What does it take to hold on to the ABM domain-containing protein from Chloroflexota bacterium? The site addressed here is mixed. One helix offers histidines, an asparagine, an alanine and positively charged side chains, a neighboring loop is acidic, and a strand edge is greasy. A binder has to satisfy all three at once. The one followed here is a 69-residue minibinder of three helices. Nothing in this text has been made or measured: structures and outcomes alike are computed, and every effect on binding is a prediction.

The target's sequence: MPPHRQRPRADGARRPARRRERLVSVRLAALFVATPGGEQRLREVLESDARSTQSEEGAERFEVFVSAEDARRLVLVEQWRSQEDLDAHKLSDHRNETHAALHGEDILEDLEIWICEPRDGPA
The starting binder, which is the first current lead: DREILFRLSYRLYQFYQYVLKENGGDLDEDEKREYLEEFIEEIREEYGDVFDEAIEEYLEKEWRNMQLL

Structure prediction before any mutation:
């Protein structure tokens, strides 16, 4: 589906410089709820993403936990050296494969994401 | 109405991937908002009476999640 409105061509117009990076640690908690019957597949998708993400520059923490009380509930805990590193992750093949499954396989019932504040310690 | 939300989520994801590719992954907050508004306008027109505030809020939440993760 194409957008209704395209950004204008650069007909002598110049866009303002964009802010491209954050120099601070990024910490996320992503709270997933699987569809009924999608639990195993959701777990596999997220664990595969975690394995692939371990070698990315700036990926300081990328861990999947399954609720011991409800197998449909999983949490992904992320820590990135910088926003720029997380932005690069968003362009990776494995992240794209993960999101293609999350949105295309009817395994994700709900997703809530907390942006967490850095604390006084080292990452 | 889960089938509608699932279908729209997938379409929004495909749209987001297209937007990222066209912009080299470099979008500011104003551009992100404008693209989302374009998508929502198209869906509102397509779905007519079926499109309500709950669907709009769902799409806004999904878009935010796609930006964050």
């Amino acid at each position: 589906m194409p957008p209704h409105r395209q950004r204008p061509r650069a007909d002598g117009a110049r866009r303002p410089a964009r802010r491209r990076e954050r120099l601070v640690s990024v910490r996320l908690a992503a709270l997933f709820v699987a569809t009924p019957g999608g639990e195993q597949r959701l777990r596999e998708v997220l664990e595969s993403d975690a394995r692939s993400t371990q070698s990315e520059e700036g990926a300081e923490r990328f861990e999947v936990f399954v609720s011991a009380e409800d197998a449909r509930r999983l949490v992904l805990v992320e820590q990135w050296r910088s926003q720029e590193d997380l932005d690069a992750h968003k362009l990776s093949d494995h992240r794209n494969e993960t999101h293609a499954a999350l949105h295309g396989e009817d395994i994700l019932e709900d997703l809530e994401i907390w942006i967490c504040e850095p604390r006084d310690g080292p990452a | 109405d889960r089938e509608i939300l699932f279908r729209l989520s997938y379409r929004l994801y495909q749209f987001y991937q297209y937007v990222l590719k066209e912009n080299g992954g470099d979008l500011d907050e104003d551009e992100k908002r404008e693209y989302l508004e374009e998508f929502i306008e198209e869906i509102r027109e397509e779905y007519g009476d079926v499109f309500d505030e709950a669907i709009e809020e769902y799409l806004e939440k999904e878009w935010r999640n796609m930006q964050l993760l």

How does the comparison work? Each variant carries one or more swaps and is set against the current lead. If it is predicted to bind better, it becomes the lead with all its swaps; if not, all of them are dropped.

After phenylalanine 6 to leucine, tyrosine 13 to phenylalanine, tyrosine 35 to tryptophan and methionine 66 to arginine, does the binder hold the target more or less avidly? Less avidly, by prediction. On helix 1, Tyr13 hydrogen-bonds to the backbone of the target's Asn96 and lies against its His99, Ala100 and His103; Phe13 keeps the packing but, lacking a hydroxyl, loses the bond, which may contribute. Leu6 keeps Asp106 but gives up Gly104 and Glu105. On helix 2, residue 35 leaves the target's Pro3. On helix 3, Arg66 adds a hydrogen bond to His103, evidently not enough to compensate.

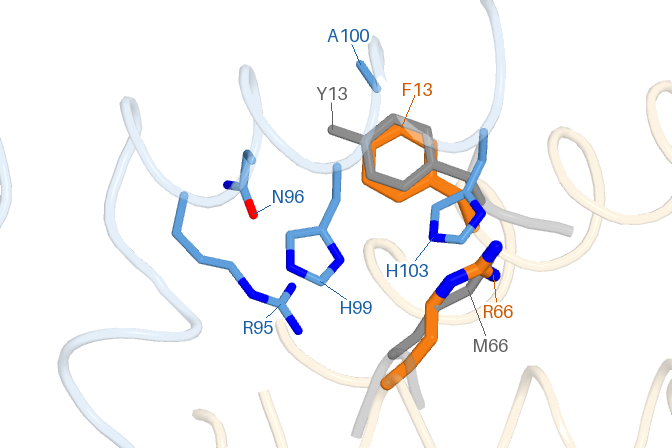
Close-up of tyrosine 13 to phenylalanine and methionine 66 to arginine, old side chains gray and new ones orange, with the target's Arg95, Asn96, His99, Ala100 and His103 in blue. Each close-up shows one of several predicted models, with close polar atoms joined by dashes; some don't hold up in repeat predictions, and the text doesn't count them.

True or false: phenylalanine 6 to tryptophan, phenylalanine 15 to tryptophan, glutamine 17 to arginine and arginine 64 to lysine make a weaker binder of the target? True, it is predicted to become weaker. Trp6 touches only Gly104, where Phe6 also covers Glu105 and Asp106. Trp15 loses Pro3, and Lys64 loses a slight contact with the strand. Arg17 keeps its hydrogen bond to the target's Asn96 and adds one to the backbone of Lys90, but it also sits near Arg95, and that repulsion between like charges may offset the gain.

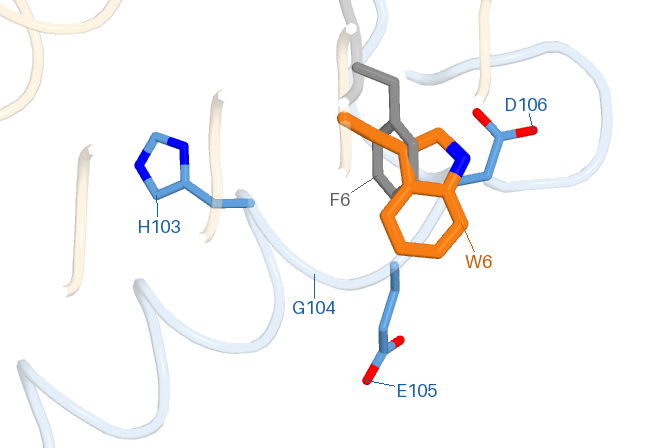
Close-up of phenylalanine 6 to tryptophan, with the target's His103, Gly104, Glu105 and Asp106.

Are arginine 11 to glutamate, phenylalanine 15 to tyrosine, glutamate 38 to histidine and leucine 68 to phenylalanine predicted to bind less well than the current lead? Yes, the predicted binding is weaker. Glu11 gains a salt bridge with the target's Arg5, and His38 a hydrogen bond to the backbone of Arg7, while Tyr15 trades Pro3 for Gln6. Near the end of helix 3, Phe68 keeps Ile113 and Ile115 and adds Leu28. Yet the whole binder shifts, and its Leu69 comes away from Ala30 and Ile113. Perhaps the new polar contacts don't repay that lost greasy one.

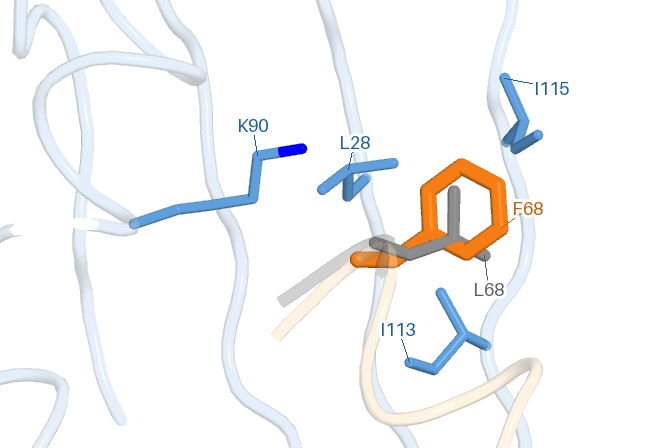
Close-up of leucine 68 to phenylalanine, with the target's Leu28, Lys90, Ile113 and Ile115.

With tyrosine 35 to threonine and leucine 69 to valine, is the target bound more or less avidly? Much less avidly, the prediction says. Thr35 loses Pro3. Val69, in the tail after helix 3, keeps Ile113 and gains a backbone hydrogen bond to Arg95, but no longer reaches Ala30, plausibly because valine is smaller than leucine. These losses look too modest to explain so large a drop.

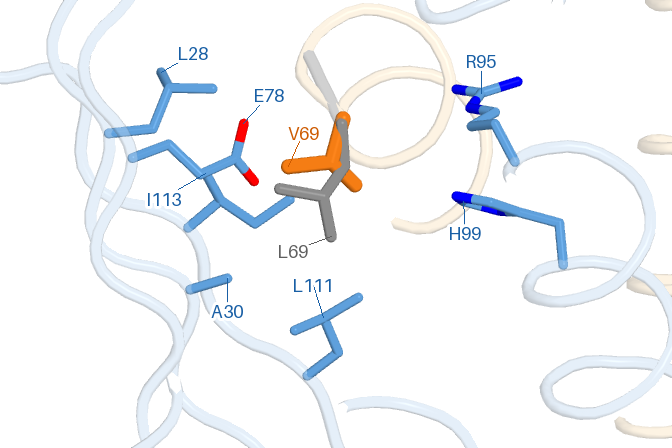
Close-up of leucine 69 to valine, with the target's Ala30, Arg95, His99, Leu111 and Ile113 among the residues drawn.

True or false: glycine 25 to alanine, aspartate 26 to leucine, glutamate 31 to aspartate and asparagine 65 to histidine give a weaker binder? True, weaker by prediction. On helix 3, His65 still lies against the target's Leu111 and Ile113 but lacks the hydrogen bond that Asn65 makes to the backbone of Leu111, a possible part of the cost. Asp31 swaps a salt bridge with Arg15 for one with Arg9. In the loop between helices 1 and 2, Ala25 meets Asp87 and Leu26 finds nothing steady.

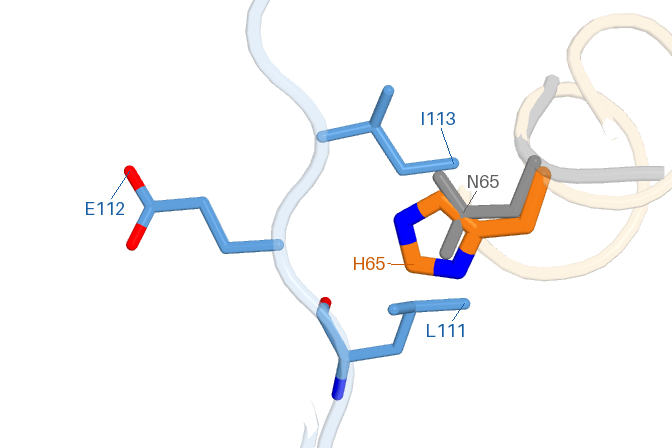
Close-up of asparagine 65 to histidine, with the target's Leu111, Glu112 and Ile113.

Are tyrosine 10 to threonine, tyrosine 13 to threonine, asparagine 65 to leucine and leucine 68 to phenylalanine predicted to bind less well than the current lead? Yes, and the predicted drop is large. The model can't place this variant reliably, so there are no new contacts to compare. At stake are Tyr10 against His103 and Gly104, and Tyr13 against His99, Ala100 and His103. Two small threonines probably can't cover what two aromatic rings do, though the other swaps may share the blame.

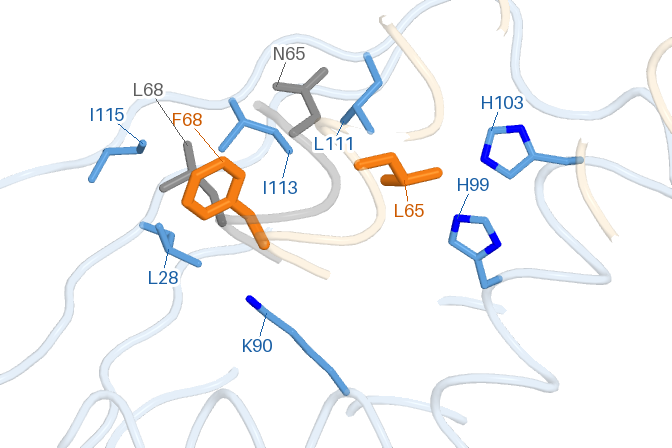
Close-up of asparagine 65 to leucine and leucine 68 to phenylalanine, with the target's Leu28, His99, Leu111, Ile113 and Ile115 among the residues drawn.

And phenylalanine 6 to isoleucine with glutamine 17 to histidine: more or less avid? More avid, by prediction, so both swaps carry forward into a new lead. Ile6 keeps Gly104 and Asp106 and gives up Glu105. His17 exchanges a hydrogen bond to the target's Asn96 for packing against it. Nearby, Tyr10 gains Ala100, and Tyr13 now bonds to Asn96's side chain rather than its backbone. A smaller residue at 6 may let the helix settle better, but the two swaps can't be separated.

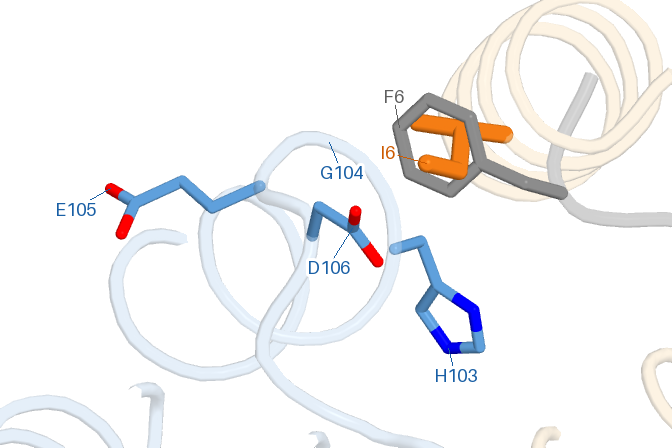
Close-up of phenylalanine 6 to isoleucine, with the target's His103, Gly104, Glu105 and Asp106.

True or false: phenylalanine 15 to leucine, leucine 27 to methionine, glutamate 42 to arginine and glutamate 62 to aspartate weaken the binder? True, it is predicted to become far weaker, and its placement is unreliable. In the lead only Glu62, on helix 3, has a steady contact, a hydrogen bond to the target's His103. Aspartate has the same charge but is shorter, so it may fall short.

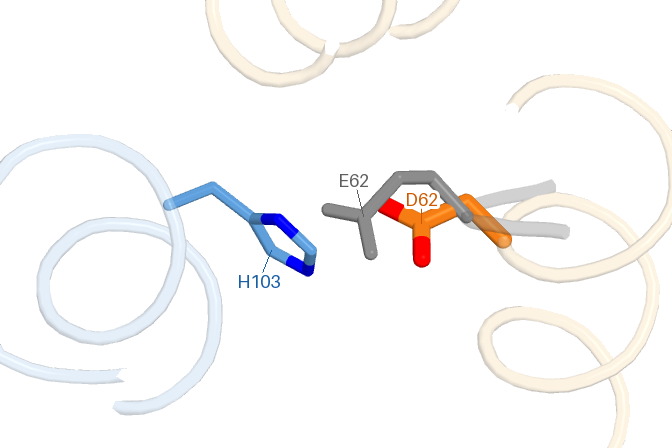
Close-up of glutamate 62 to aspartate, with the target's His103.

Would arginine 2 to asparagine, histidine 17 to serine, arginine 64 to valine and methionine 66 to histidine be predicted to bind less well than the current lead? Yes, far less well by prediction, with no dependable pose. Arg2, at the start of helix 1, forms a salt bridge with the target's Asp106, which neutral asparagine cannot do; that is one likely cost. His17 also gives up its place against Asn96, and Met66 its place against His103.

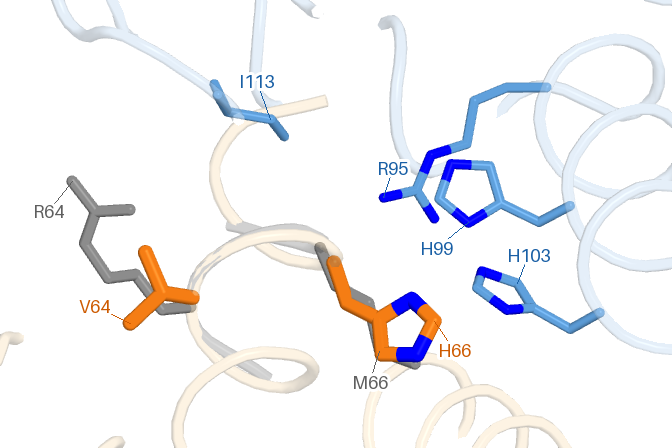
Close-up of arginine 64 to valine and methionine 66 to histidine, with the target's Arg95, His99, His103 and Ile113.

What of valine 19 to proline and lysine 61 to arginine: does the binder grip more or less avidly? Less avidly, it is predicted. Arg61, on helix 3, keeps the salt bridge with Asp110 and even adds a hydrogen bond to the backbone of Leu111. Residue 19 touches nothing steadily before or after, but proline fits poorly inside a helix, which may be why Tyr13 loses Ala100 and Leu20 loses Lys90.

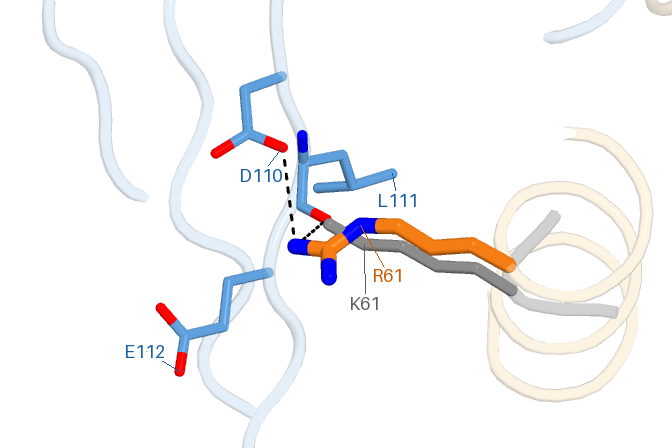
Close-up of lysine 61 to arginine, with the target's Asp110, Leu111 and Glu112.

True or false: arginine 2 to proline, aspartate 28 to threonine, glutamate 34 to lysine and methionine 66 to lysine make a weaker binder? True, far weaker by prediction, and again without a trustworthy pose. Residues 28 and 34 have no steady contact in the lead. Proline cannot replace Arg2's charge opposite Asp106, and Lys66 would bring a positive charge toward Arg95; either could contribute.

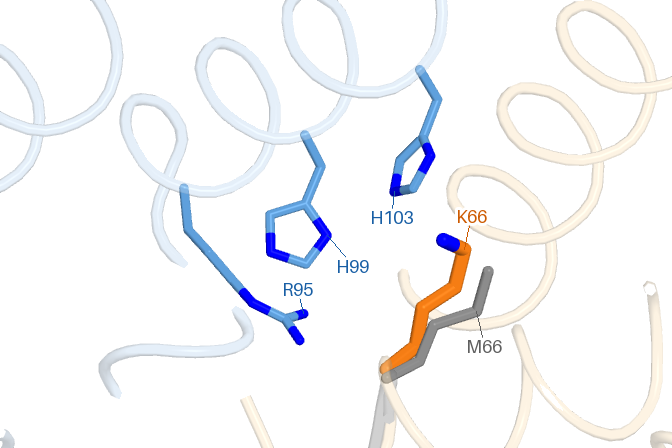
Close-up of methionine 66 to lysine, with the target's Arg95, His99 and His103.

Is the predicted binding weaker than the current lead's with arginine 11 to isoleucine, tyrosine 16 to glutamine, leucine 20 to isoleucine and asparagine 65 to arginine? Yes, much weaker by prediction, with the binder's position left uncertain. Asn65 both bonds to the backbone of Leu111 and rests on Leu111 and Ile113. A long, charged arginine probably suits that greasy strand less well. Leu20 covers Lys90 and Leu91 in the lead; what isoleucine does there can't be seen.

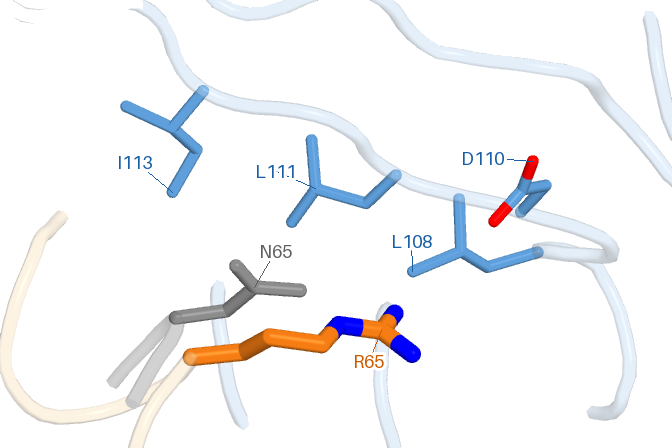
Close-up of asparagine 65 to arginine, with the target's Leu108, Asp110, Leu111 and Ile113.

After serine 9 to histidine and tyrosine 13 to valine, is binding more or less avid? Far less avid, it is predicted, and the pose can't be trusted. Ser9 hydrogen-bonds to His103 in the lead, while Tyr13 bonds to Asn96 and covers Asn96, His99, Ala100 and His103. Valine has neither ring nor hydroxyl, a likely part of the loss, though the serine swap may matter too.

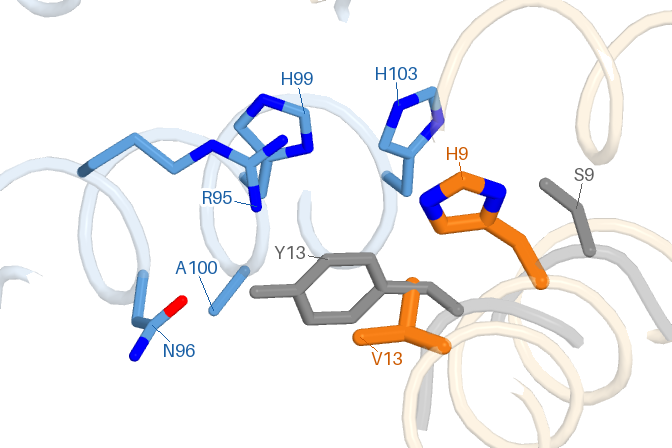
Close-up of serine 9 to histidine and tyrosine 13 to valine, with the target's Arg95, Asn96, His99, Ala100 and His103.

True or false: arginine 2 to tyrosine, glutamine 14 to methionine, glutamate 34 to aspartate and leucine 68 to asparagine weaken the binder? True, far weaker by prediction, with no settled pose. Leu68 rests on the target's Ile113 and Ile115, greasy company that polar asparagine probably suits badly. Arg2's salt bridge is at risk too, so the blame stays shared. Residues 14 and 34 have no steady contact to lose.

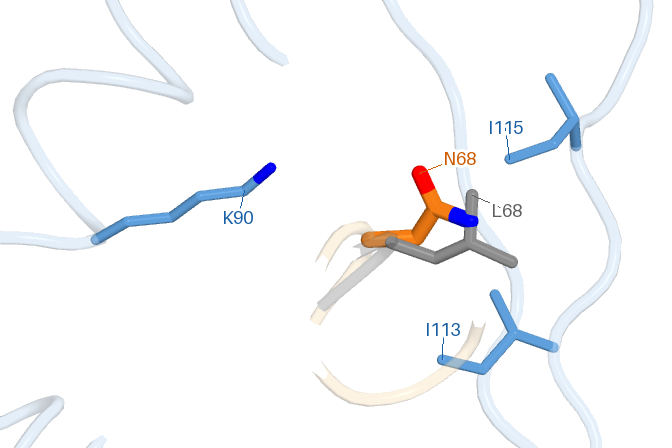
Close-up of leucine 68 to asparagine, with the target's Lys90, Ile113 and Ile115.

Are tyrosine 10 to phenylalanine, tyrosine 13 to tryptophan, phenylalanine 15 to serine and asparagine 65 to histidine predicted to bind less well than the current lead? No; the predicted binding is better, and all four swaps carry forward. Trp13 keeps every contact of Tyr13, including the hydrogen bond to Asn96, and adds Arg95, as a larger aromatic plausibly can. Phe10 keeps Ala100 and Gly104 but leaves His103. His65 holds the same contacts as Asn65, and Ser15 touches nothing steadily. The pose shifts, bringing salt bridges from the binder's Lys21 to Asp93 and Asp26 to Lys90, while Leu20 loses its packing. No single swap earns the credit.

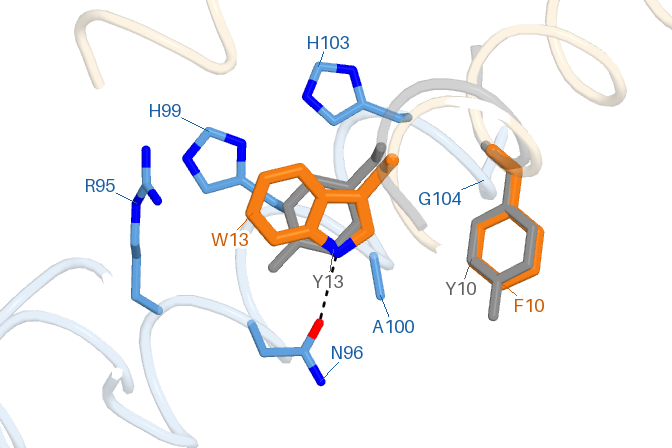
Close-up of tyrosine 10 to phenylalanine and tyrosine 13 to tryptophan, with the target's Arg95, Asn96, His99, Ala100, His103 and Gly104.

Do tyrosine 58 to arginine and arginine 64 to tyrosine make the binding more or less avid? Less avid, by prediction. Both residues are on helix 3. Arg58 gains hydrogen bonds to the backbone of Leu108 and Glu109, and Tyr64 loses only a faint contact with Ile113. On contacts alone this looks like a gain, so they don't explain the result.

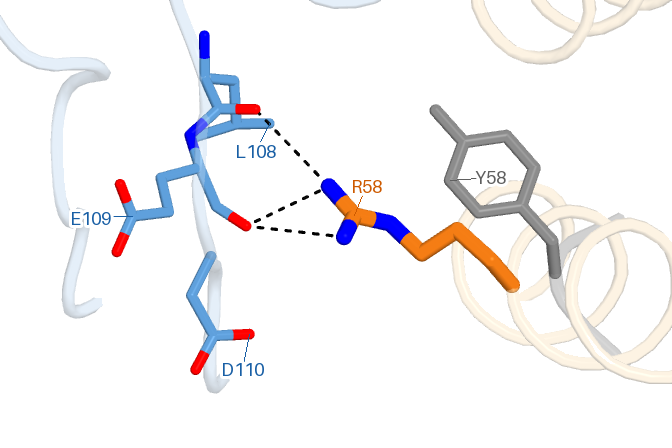
Close-up of tyrosine 58 to arginine, with the target's Leu108, Glu109 and Asp110.

True or false: arginine 2 to glutamate and leucine 68 to isoleucine make a weaker binder? True, far weaker by prediction. Arg2 has a salt bridge with Asp106 and a hydrogen bond to the backbone of Leu108; Glu2 instead sets a negative charge near a negative one, the likelier culprit. Ile68 keeps Ile113 and Ile115 and even adds Leu28, although its own effect isn't isolated.

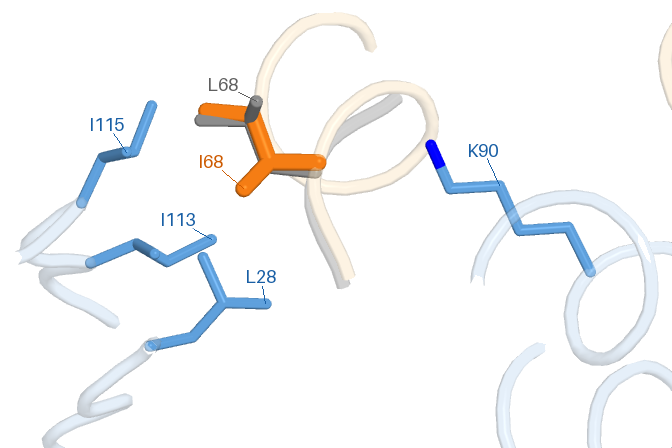
Close-up of leucine 68 to isoleucine, with the target's Leu28, Lys90, Ile113 and Ile115.

Are phenylalanine 10 to tyrosine, tryptophan 13 to phenylalanine, histidine 17 to tyrosine and histidine 65 to asparagine predicted to bind less well than the current lead? Yes, the predicted binding is weaker. Tyr10 regains His103, Tyr17 stays on Asn96, and Asn65 matches His65 contact for contact. Phe13, though, loses Arg95 and the hydrogen bond to Asn96, perhaps because it is smaller and has no polar group. The salt bridge between the binder's Lys21 and Asp93 goes as well.

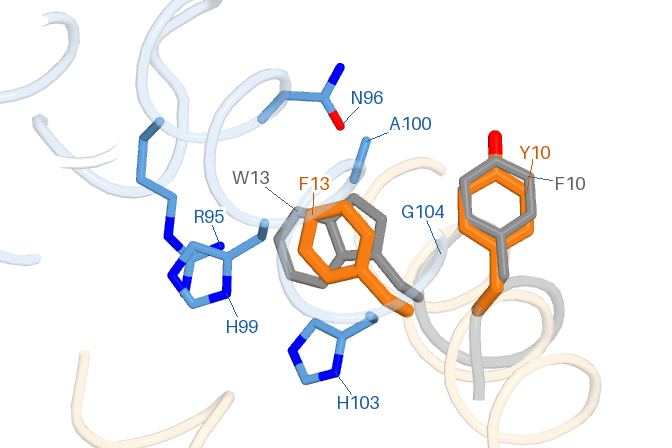
Close-up of phenylalanine 10 to tyrosine and tryptophan 13 to phenylalanine, with the target's Arg95, Asn96, His99, Ala100, His103 and Gly104.

With arginine 2 to serine, leucine 20 to tyrosine, glutamate 31 to arginine and leucine 68 to phenylalanine, is the target held more or less avidly? Far less avidly, it is predicted. Ser2 has no charge to offer Asp106 and loses every steady contact, a probable part of the cost. Phe68 keeps Ile113 but drops Ile115. Tyr20 does gain Lys90 and Leu91, while Arg31 finds nothing. Ser9's hydrogen bond to His103 disappears too.

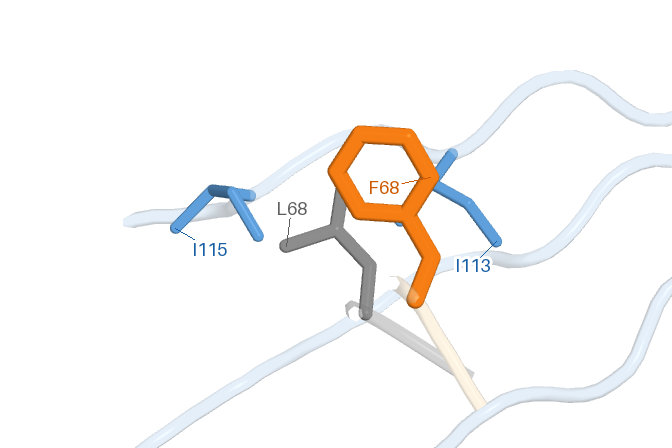
Close-up of leucine 68 to phenylalanine, with the target's Ile113 and Ile115.

Which design stands at the end? It is the one combining isoleucine 6, phenylalanine 10, tryptophan 13, serine 15, histidine 17 and histidine 65, predicted to bind far better than the start: DREILIRLSFRLWQSYHYVLKENGGDLDEDEKREYLEEFIEEIREEYGDVFDEAIEEYLEKEWRHMQLL

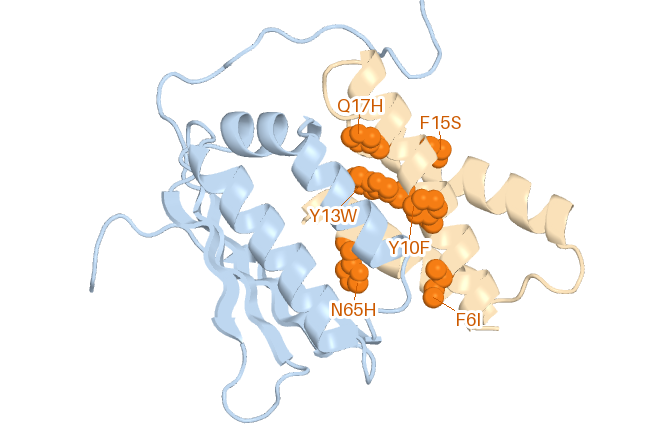
The whole final complex, target pale blue and binder pale orange, with the side chains that differ from the start shown as orange spheres.

So what does this target want from a binder? The predictions favor a broad aromatic at 13, ideally one that can also hydrogen-bond to Asn96: tryptophan is in the final design, while phenylalanine, threonine and valine appear only in variants predicted to be weaker. Position 10 also seems to want an aromatic, with tyrosine against phenylalanine unresolved. Position 2 favors arginine, facing Asp106; all five replacements sit in variants predicted to be far weaker, and a negative charge there is the clearest thing to avoid.

On the greasy strand, leucine is favored at 68, since phenylalanine, isoleucine and asparagine all come with predicted losses. Position 65 does best with a side chain that can both pack and hydrogen-bond to the backbone of Leu111. Asparagine and histidine can each do so, but the variants with leucine and arginine fare badly. Methionine is favored at 66, near Arg95 and His103, over arginine, lysine or histidine. Isoleucine at 6 and histidine at 17 arrive together in a better variant, so their separate worth is unknown.

Most of these swaps were tried in company, so each preference is a lean rather than a rule. One caution is firmer: an added contact, even a salt bridge, doesn't guarantee better predicted binding if the rest of the interface loosens.